The target was a DUF4183 domain-containing protein from the bacterium Cohnella. Its binding site spanned strands and neighboring loops, a largely hydrophobic surface broken by a few polar side chains.

Target sequence: MPVPVPLPEPTSFVAVTVEGGFGFPNISGTSYVTFYPGMTLRQALFATGRVQFGPNGFIVSVAGIPVGGPIGLTVRYNGRVIPQTLLDLPITPGSTITLSLFYF

The starting design, a 78-residue helical minibinder: RSDKELWALWDELYPFKFEYRDAKREPFRIIRRLDRLERRLGEGSRLGRLVERMKRPVLREVDRLDQFKNGIDDILAQ

The two are predicted to dock like this:
Amino acid sequence: MPVPVPLPEPTSFVAVTVEGGFGFPNISGTSYVTFYPGMTLRQALFATGRVQFGPNGFIVSVAGIPVGGPIGLTVRYNGRVIPQTLLDLPITPGSTITLSLFYF
Amino acid sequence: RSDKELWALWDELYPFKFEYRDAKREPFRIIRRLDRLERRLGEGSRLGRLVERMKRPVLREVDRLDQFKNGIDDILAQ
Repeated sequence: MPVPVPLPEPTSFVAVTVEGGFGFPNISGTSYVTFYPGMTLRQALFATGRVQFGPNGFIVSVAGIPVGGPIGLTVRYNGRVIPQTLLDLPITPGSTITLSLFYF
Repeated sequence: RSDKELWALWDELYPFKFEYRDAKREPFRIIRRLDRLERRLGEGSRLGRLVERMKRPVLREVDRLDQFKNGIDDILAQ
């Protein structure tokens, strides 16, 4: 009797989308990062290579665009707007994170 | 505090984040208009420097709005 081959463990992803809108039309795109249990929003954003954090833990650049002054950033987790103080909360597999840049 | 309690607190604070973001639009619209005027009058000229100084109270208002937003962040960090 042949020994059954175990099915591979399913790989889960987190989708990280950057939206530039009309103000930043050339930066939009989605990165997929491999999920692991305990992964946080911050870790998912960092894994994209598109997000830089300042010394206080807040995002200072997205897709090479500096955040601050006249340039604002909205963070959405599964469609819900969140403050950046919640970036260290763990996420679920298959989550979506959206970073939307805009001019005030 | 649990993750559920943090999300519930954010639900209460979320409308103020929208009001803060919306309130910043007018100061930056004014700044952009003053930037255009400063360039027209000549950056570094006497009149250009007077226009540059006109931006200071508008930028102070932005700083006060940012202080309000920092209060929201402080509450969520407790």

All structures and outcomes here were predicted by computation, and none was verified by measurement.

The binder's first helix made most of the interface. Its early turns lay against the target's loop from Arg80 to Leu89, and its later turns reached Pro70, Phe102 and Phe104. The second helix made contact around the target's Pro83 and Thr85. Each round mutated the template, meaning the best design so far, and only an improvement replaced it.

Round 1 tried D11S, and predicted binding was far worse than the template's. The binder's Asp11 had formed a salt bridge with the target's Arg80. Serine is shorter and uncharged, which may explain why the variant could not be placed reliably on the target.

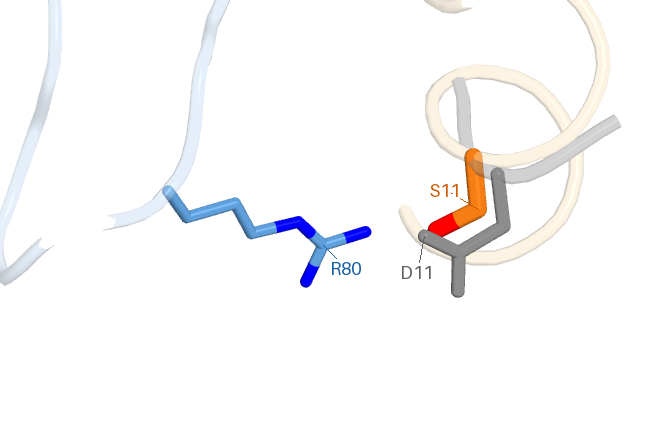
D11S laid onto the template's pose near the target's Arg80, with the old side chain gray, the new one orange and target residues blue. In every panel, a dashed line is a polar contact in that particular model; the text follows the consensus of the predictions, so the two can differ.

In round 2, L6Y sent predicted affinity sharply down. The binder's Leu6 had rested against the target's Leu86, a natural pairing of aliphatic side chains. No clear binding mode emerged with tyrosine, perhaps because its rigid ring needed more room.

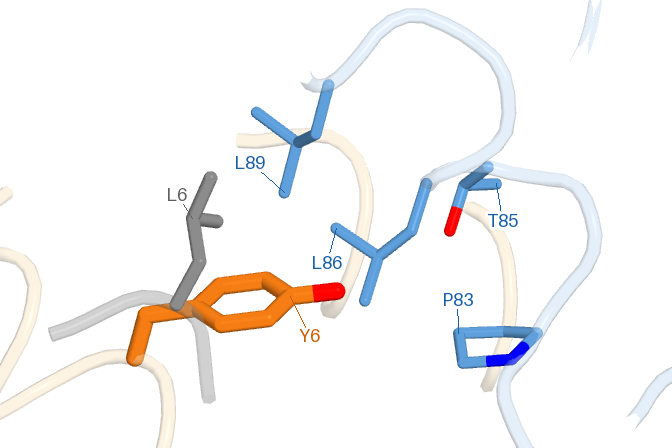
L6Y beside the target's Pro83, Thr85, Leu86 and Leu89.

In round 3's D11G variant, modelled recognition of the target was poorer. Glycine has no side chain to offer the target's Arg80, and it tends to loosen helices. Either effect could have contributed, though the bound structure was uncertain.

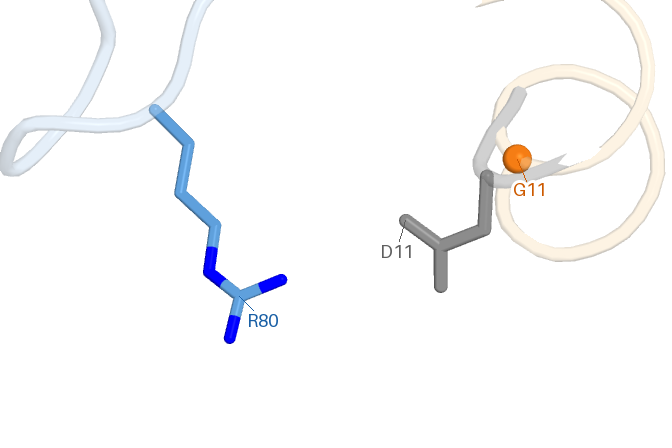
D11G beside the target's Arg80.

Introduced in round 4, F28L severely compromised predicted affinity. The binder's Phe28 had lain against the target's Gly69, Pro70 and Phe104, whereas the leucine variant found no convincing fit. Flat aromatic rings pair well with proline and with other rings, so hydrophobicity alone was probably not enough.

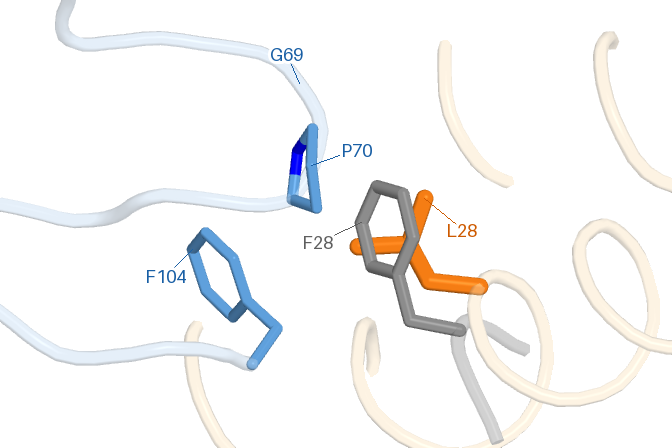
F28L beside the target's Gly69, Pro70 and Phe104.

For round 5's pair, L6F and R25Y, the computed verdict was strongly unfavorable. One mutation put a ring where the binder's Leu6 had met the target's Leu86. The other replaced an arginine that only grazed the target's Tyr103 and Phe104. The complex was poorly defined, and neither mutation could be blamed alone.

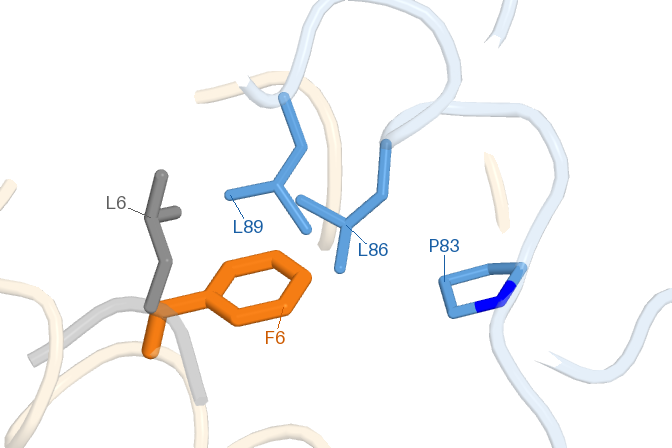
L6F beside the target's Pro83, Leu86 and Leu89.

As a result of R21A and D73P in round 6, expected affinity fell steeply. The binder's Arg21 had hydrogen-bonded to the target's Thr74 and leaned on Phe102 and Phe104. On the second helix, Asp73 had touched the target's Phe58 and Thr85. Alanine has little reach and proline can kink a helix, but the two effects were inseparable, and no dependable complex emerged.

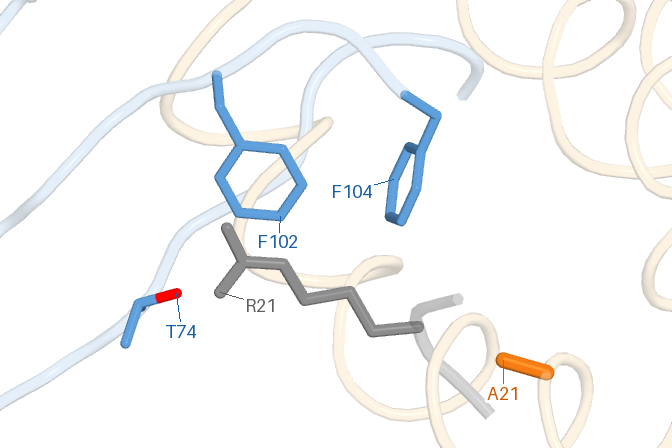
R21A laid onto the template's pose near the target's Thr74, Phe102 and Phe104.

Round 7 brought L76V, which was predicted to bind far worse than the template. Leu76, on the binder's second helix, had nestled against the target's Pro83. The variant's placement was unclear, but valine may have fallen short of that contact, and it is also less comfortable in a helix.

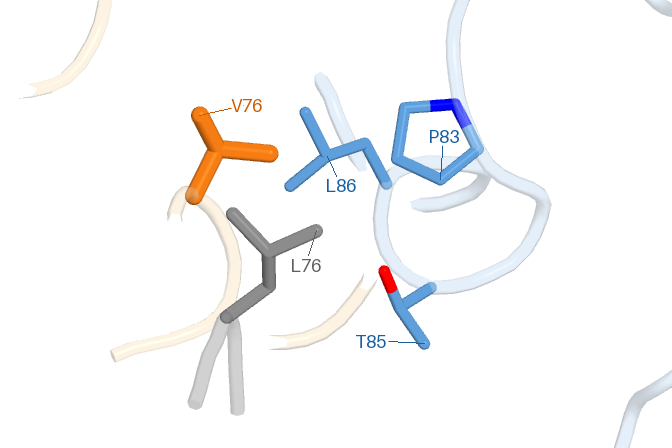
L76V beside the target's Pro83, Thr85 and Leu86.

With W10V in round 8, computed affinity went down. The binder's Trp10 had hydrogen-bonded to the backbone of the target's Val81 while covering Val81, Ile82 and Pro83. Valine has neither the ring NH nor the broad surface, a likely reason the variant lacked a well-defined binding mode.

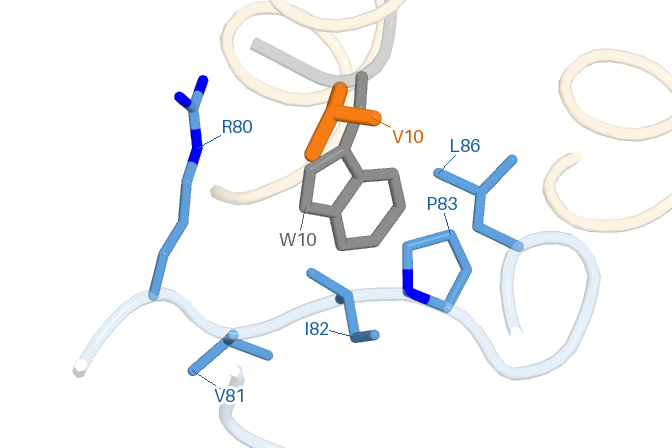
W10V beside the target's Arg80, Val81, Ile82, Pro83 and Leu86.

In round 9's F28I variant, predicted recognition was much poorer. Like leucine, isoleucine gave no trustworthy complex, strengthening the inference that the target's Gly69, Pro70 and Phe104 preferred an aromatic partner.

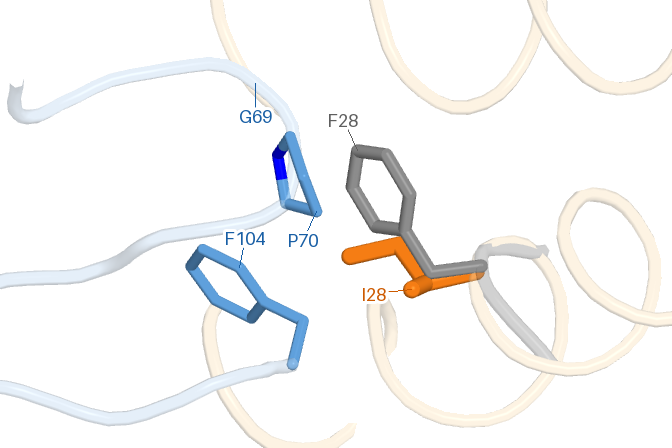
F28I laid onto the template's pose near the target's Gly69, Pro70 and Phe104.

Introduced in round 10, Y14E improved predicted affinity. The binder's Tyr14 had sat against the target's Val81, whereas glutamate formed a salt bridge with Arg80, joining the binder's Asp11 from one helical turn away. Meanwhile, the binder's Phe18 gained nonpolar contact with the target's Val81, and Trp10 lost its own. The added charge pairing plausibly drove the gain, and this variant became the template.

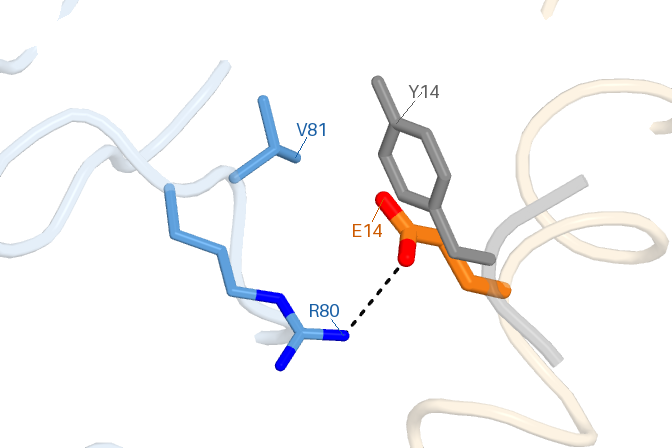
Y14E beside the target's Arg80 and Val81.

For K24W in round 11, the modelled binding verdict was very unfavorable. The binder's Lys24 had lain along the target's Phe104, as lysine's flexible hydrocarbon stem allows. Tryptophan may have been too bulky there, although the structure was too uncertain to show it.

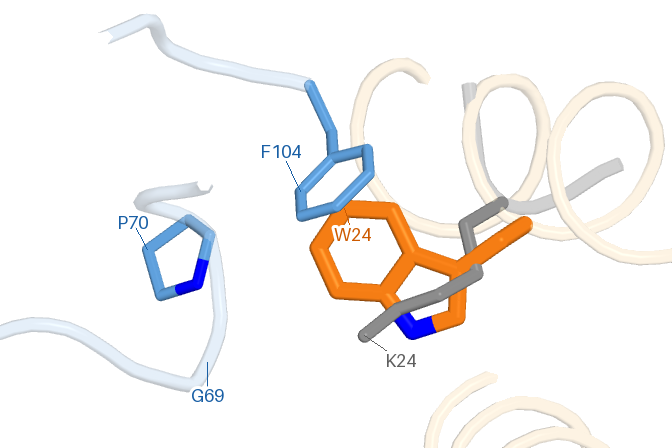
K24W laid onto the template's pose near the target's Gly69, Pro70 and Phe104.

Following F28S in round 12, expected affinity dropped sharply. A small, polar serine could hardly replace the ring that had covered the target's Gly69, Pro70 and Phe104, and the binder had no settled position.

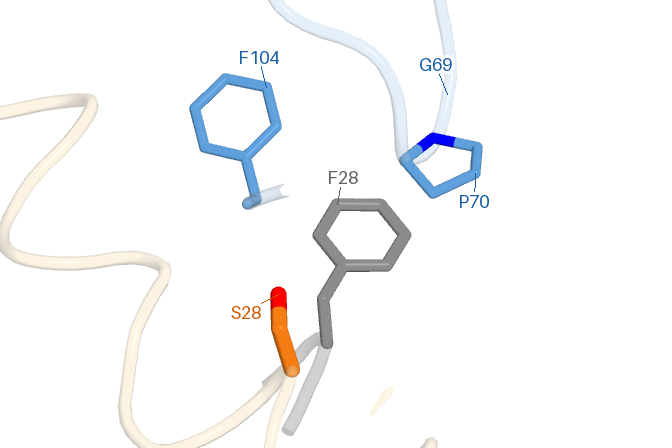
F28S laid onto the template's pose near the target's Gly69, Pro70 and Phe104.

Round 13 tried D11N, and computed binding was far worse than the template's. Asparagine is about the size of aspartate but cannot form its salt bridge with the target's Arg80. No reliable complex appeared even with the binder's Glu14 present, suggesting that position 11 needed its own charge.

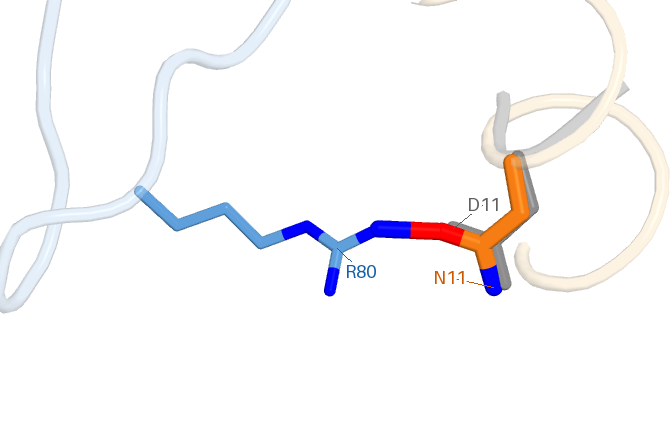
D11N beside the target's Arg80.

In round 14, L6P pushed predicted affinity far down. Proline removed the leucine side chain that had met the target's Leu86, and it lacks the backbone NH that helps hold a helix together. The variant's fit was unresolved, so either could have mattered.

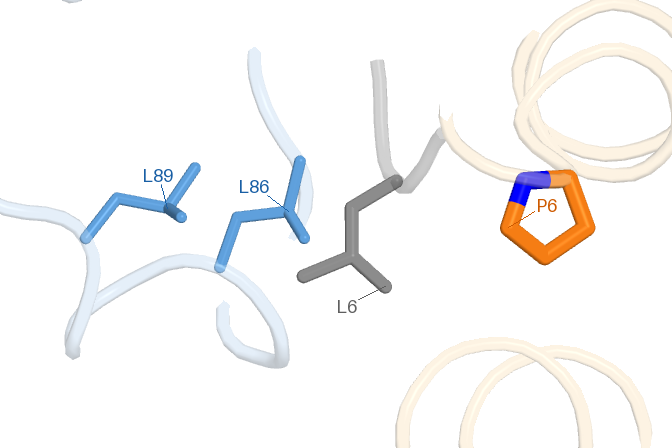
L6P laid onto the template's pose near the target's Leu86 and Leu89.

With D11W and L76T together in round 15, modelled recognition was much poorer. Tryptophan replaced an acid paired with the target's Arg80, while the smaller, more polar threonine replaced a leucine touching the target's Pro83 and Thr85. Both were plausible liabilities, and the uncertain complex could not distinguish them.

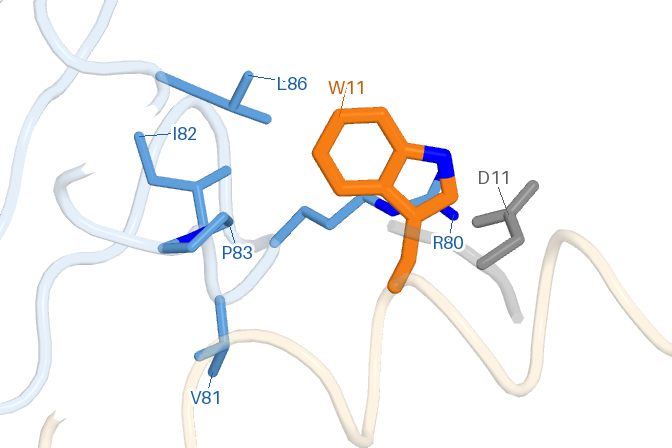
D11W beside the target's Arg80, Val81, Ile82, Pro83 and Leu86.

Introduced in round 16, R21M greatly improved predicted affinity. The binder gave up Arg21's hydrogen bond to the target's Thr74, and methionine settled against Phe102 and Phe104. A flexible, uncharged side chain probably suited those rings better. Elsewhere, the binder's Trp10 regained nonpolar contact with the target's Val81, while the binder's Trp7 stopped leaning on the target's Arg80. R21M joined Y14E in the template.

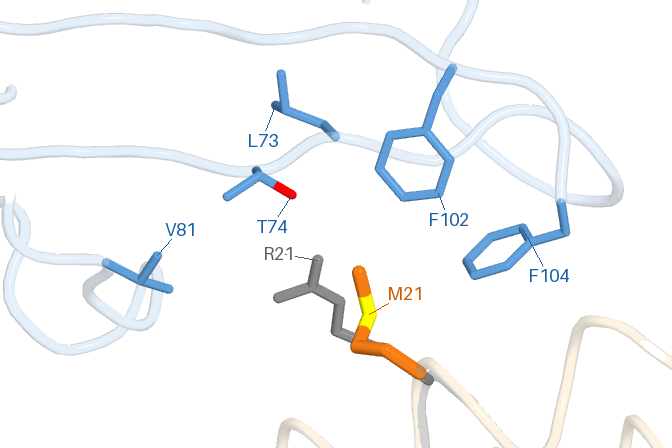
R21M beside the target's Leu73, Thr74, Val81, Phe102 and Phe104.

For D11E in round 17, the computed verdict was strongly unfavorable. Glutamate kept the charge but only brushed the target's Arg80, where aspartate had made a salt bridge. One extra methylene group apparently spoiled the geometry, so length seemed to matter as well as charge.

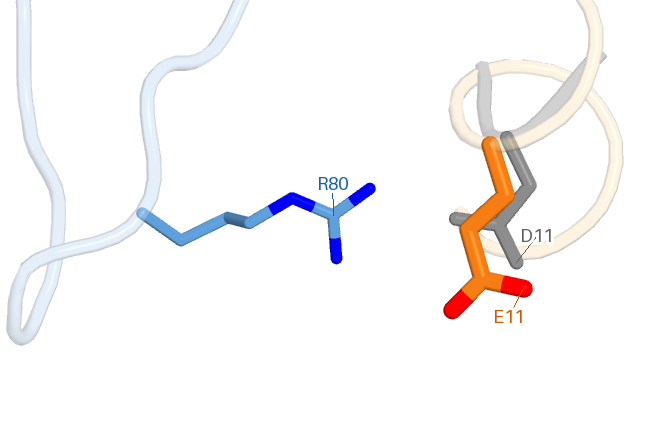
D11E beside the target's Arg80.

As a result of D3P and K17Y in round 18, expected affinity increased. The binder's Pro3 touched the target's Leu89, as Asp3 had. Position 17 exchanged a glancing contact with the target's Pro83 for similarly faint ones with Leu73 and Val81, and the binder's Leu76 gained contact with the target's Leu86. Proline is often tolerated in a helix's first turn, but the contacts did not clearly explain the gain or credit either mutation. Both entered the template.

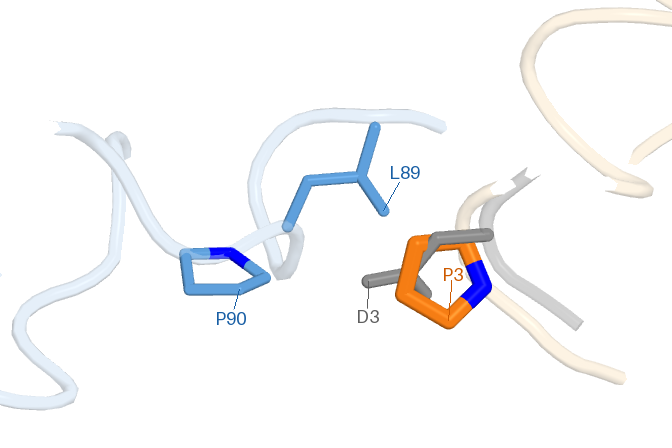
D3P beside the target's Leu89 and Pro90.

Round 19 tried F28W, and predicted binding was about equivalent to the template's. Tryptophan covered the target's Gly69, Pro70 and Phe104 just as phenylalanine had, consistent with a preference for an aromatic ring. The template kept Phe28.

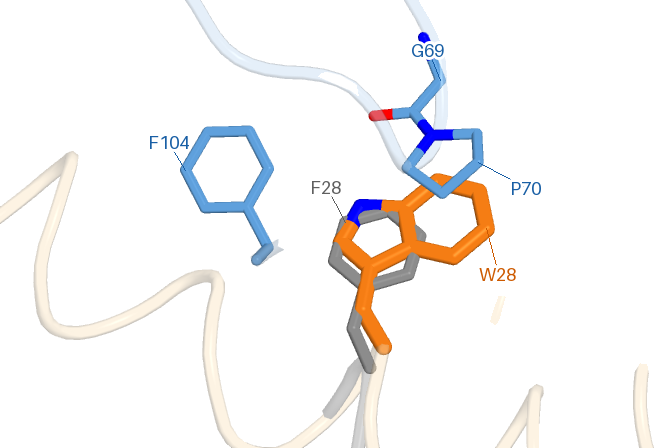
F28W beside the target's Gly69, Pro70 and Phe104.

The best design overall came from round 18 and carried D3P, Y14E, K17Y and R21M. It was predicted to bind far better than the start, with a confidently modelled interface.

Final sequence: RSPKELWALWDELEPFYFEYMDAKREPFRIIRRLDRLERRLGEGSRLGRLVERMKRPVLREVDRLDQFKNGIDDILAQ

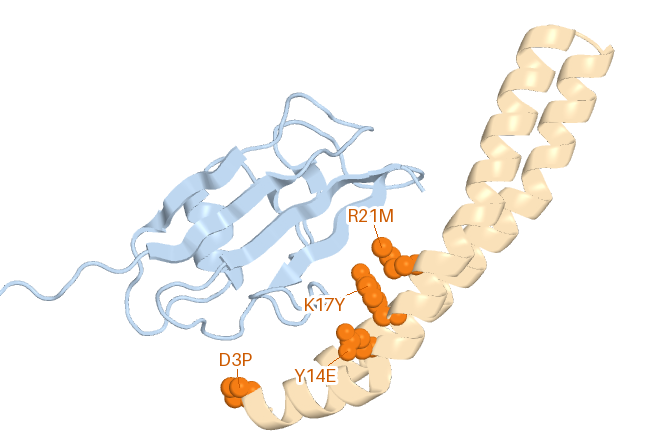
The whole final complex, with the target pale blue, the binder pale orange and side chains that differ from the start as orange spheres.

Against this target, the predictions favored a long hydrophobic helical face with carefully placed acids. Opposite the target's Arg80, they favored aspartate specifically at binder position 11 and glutamate at 14. The rest of that loop was covered by the binder's Leu6, Trp7, Trp10, Phe18 and Leu76, with Pro3 at the edge. Around the target's Phe104, they favored methionine at binder position 21, a slender lysine at 24 and phenylalanine or tryptophan at 28, with the binder's Arg32 hydrogen-bonding to the target's backbone.

The predictions argued against changing the charge or length of the binder's Asp11, shrinking Trp10 or Leu76, and giving up the aromatic ring at 28. They also disfavored a ring or proline at position 6 and the bulk of tryptophan at 24.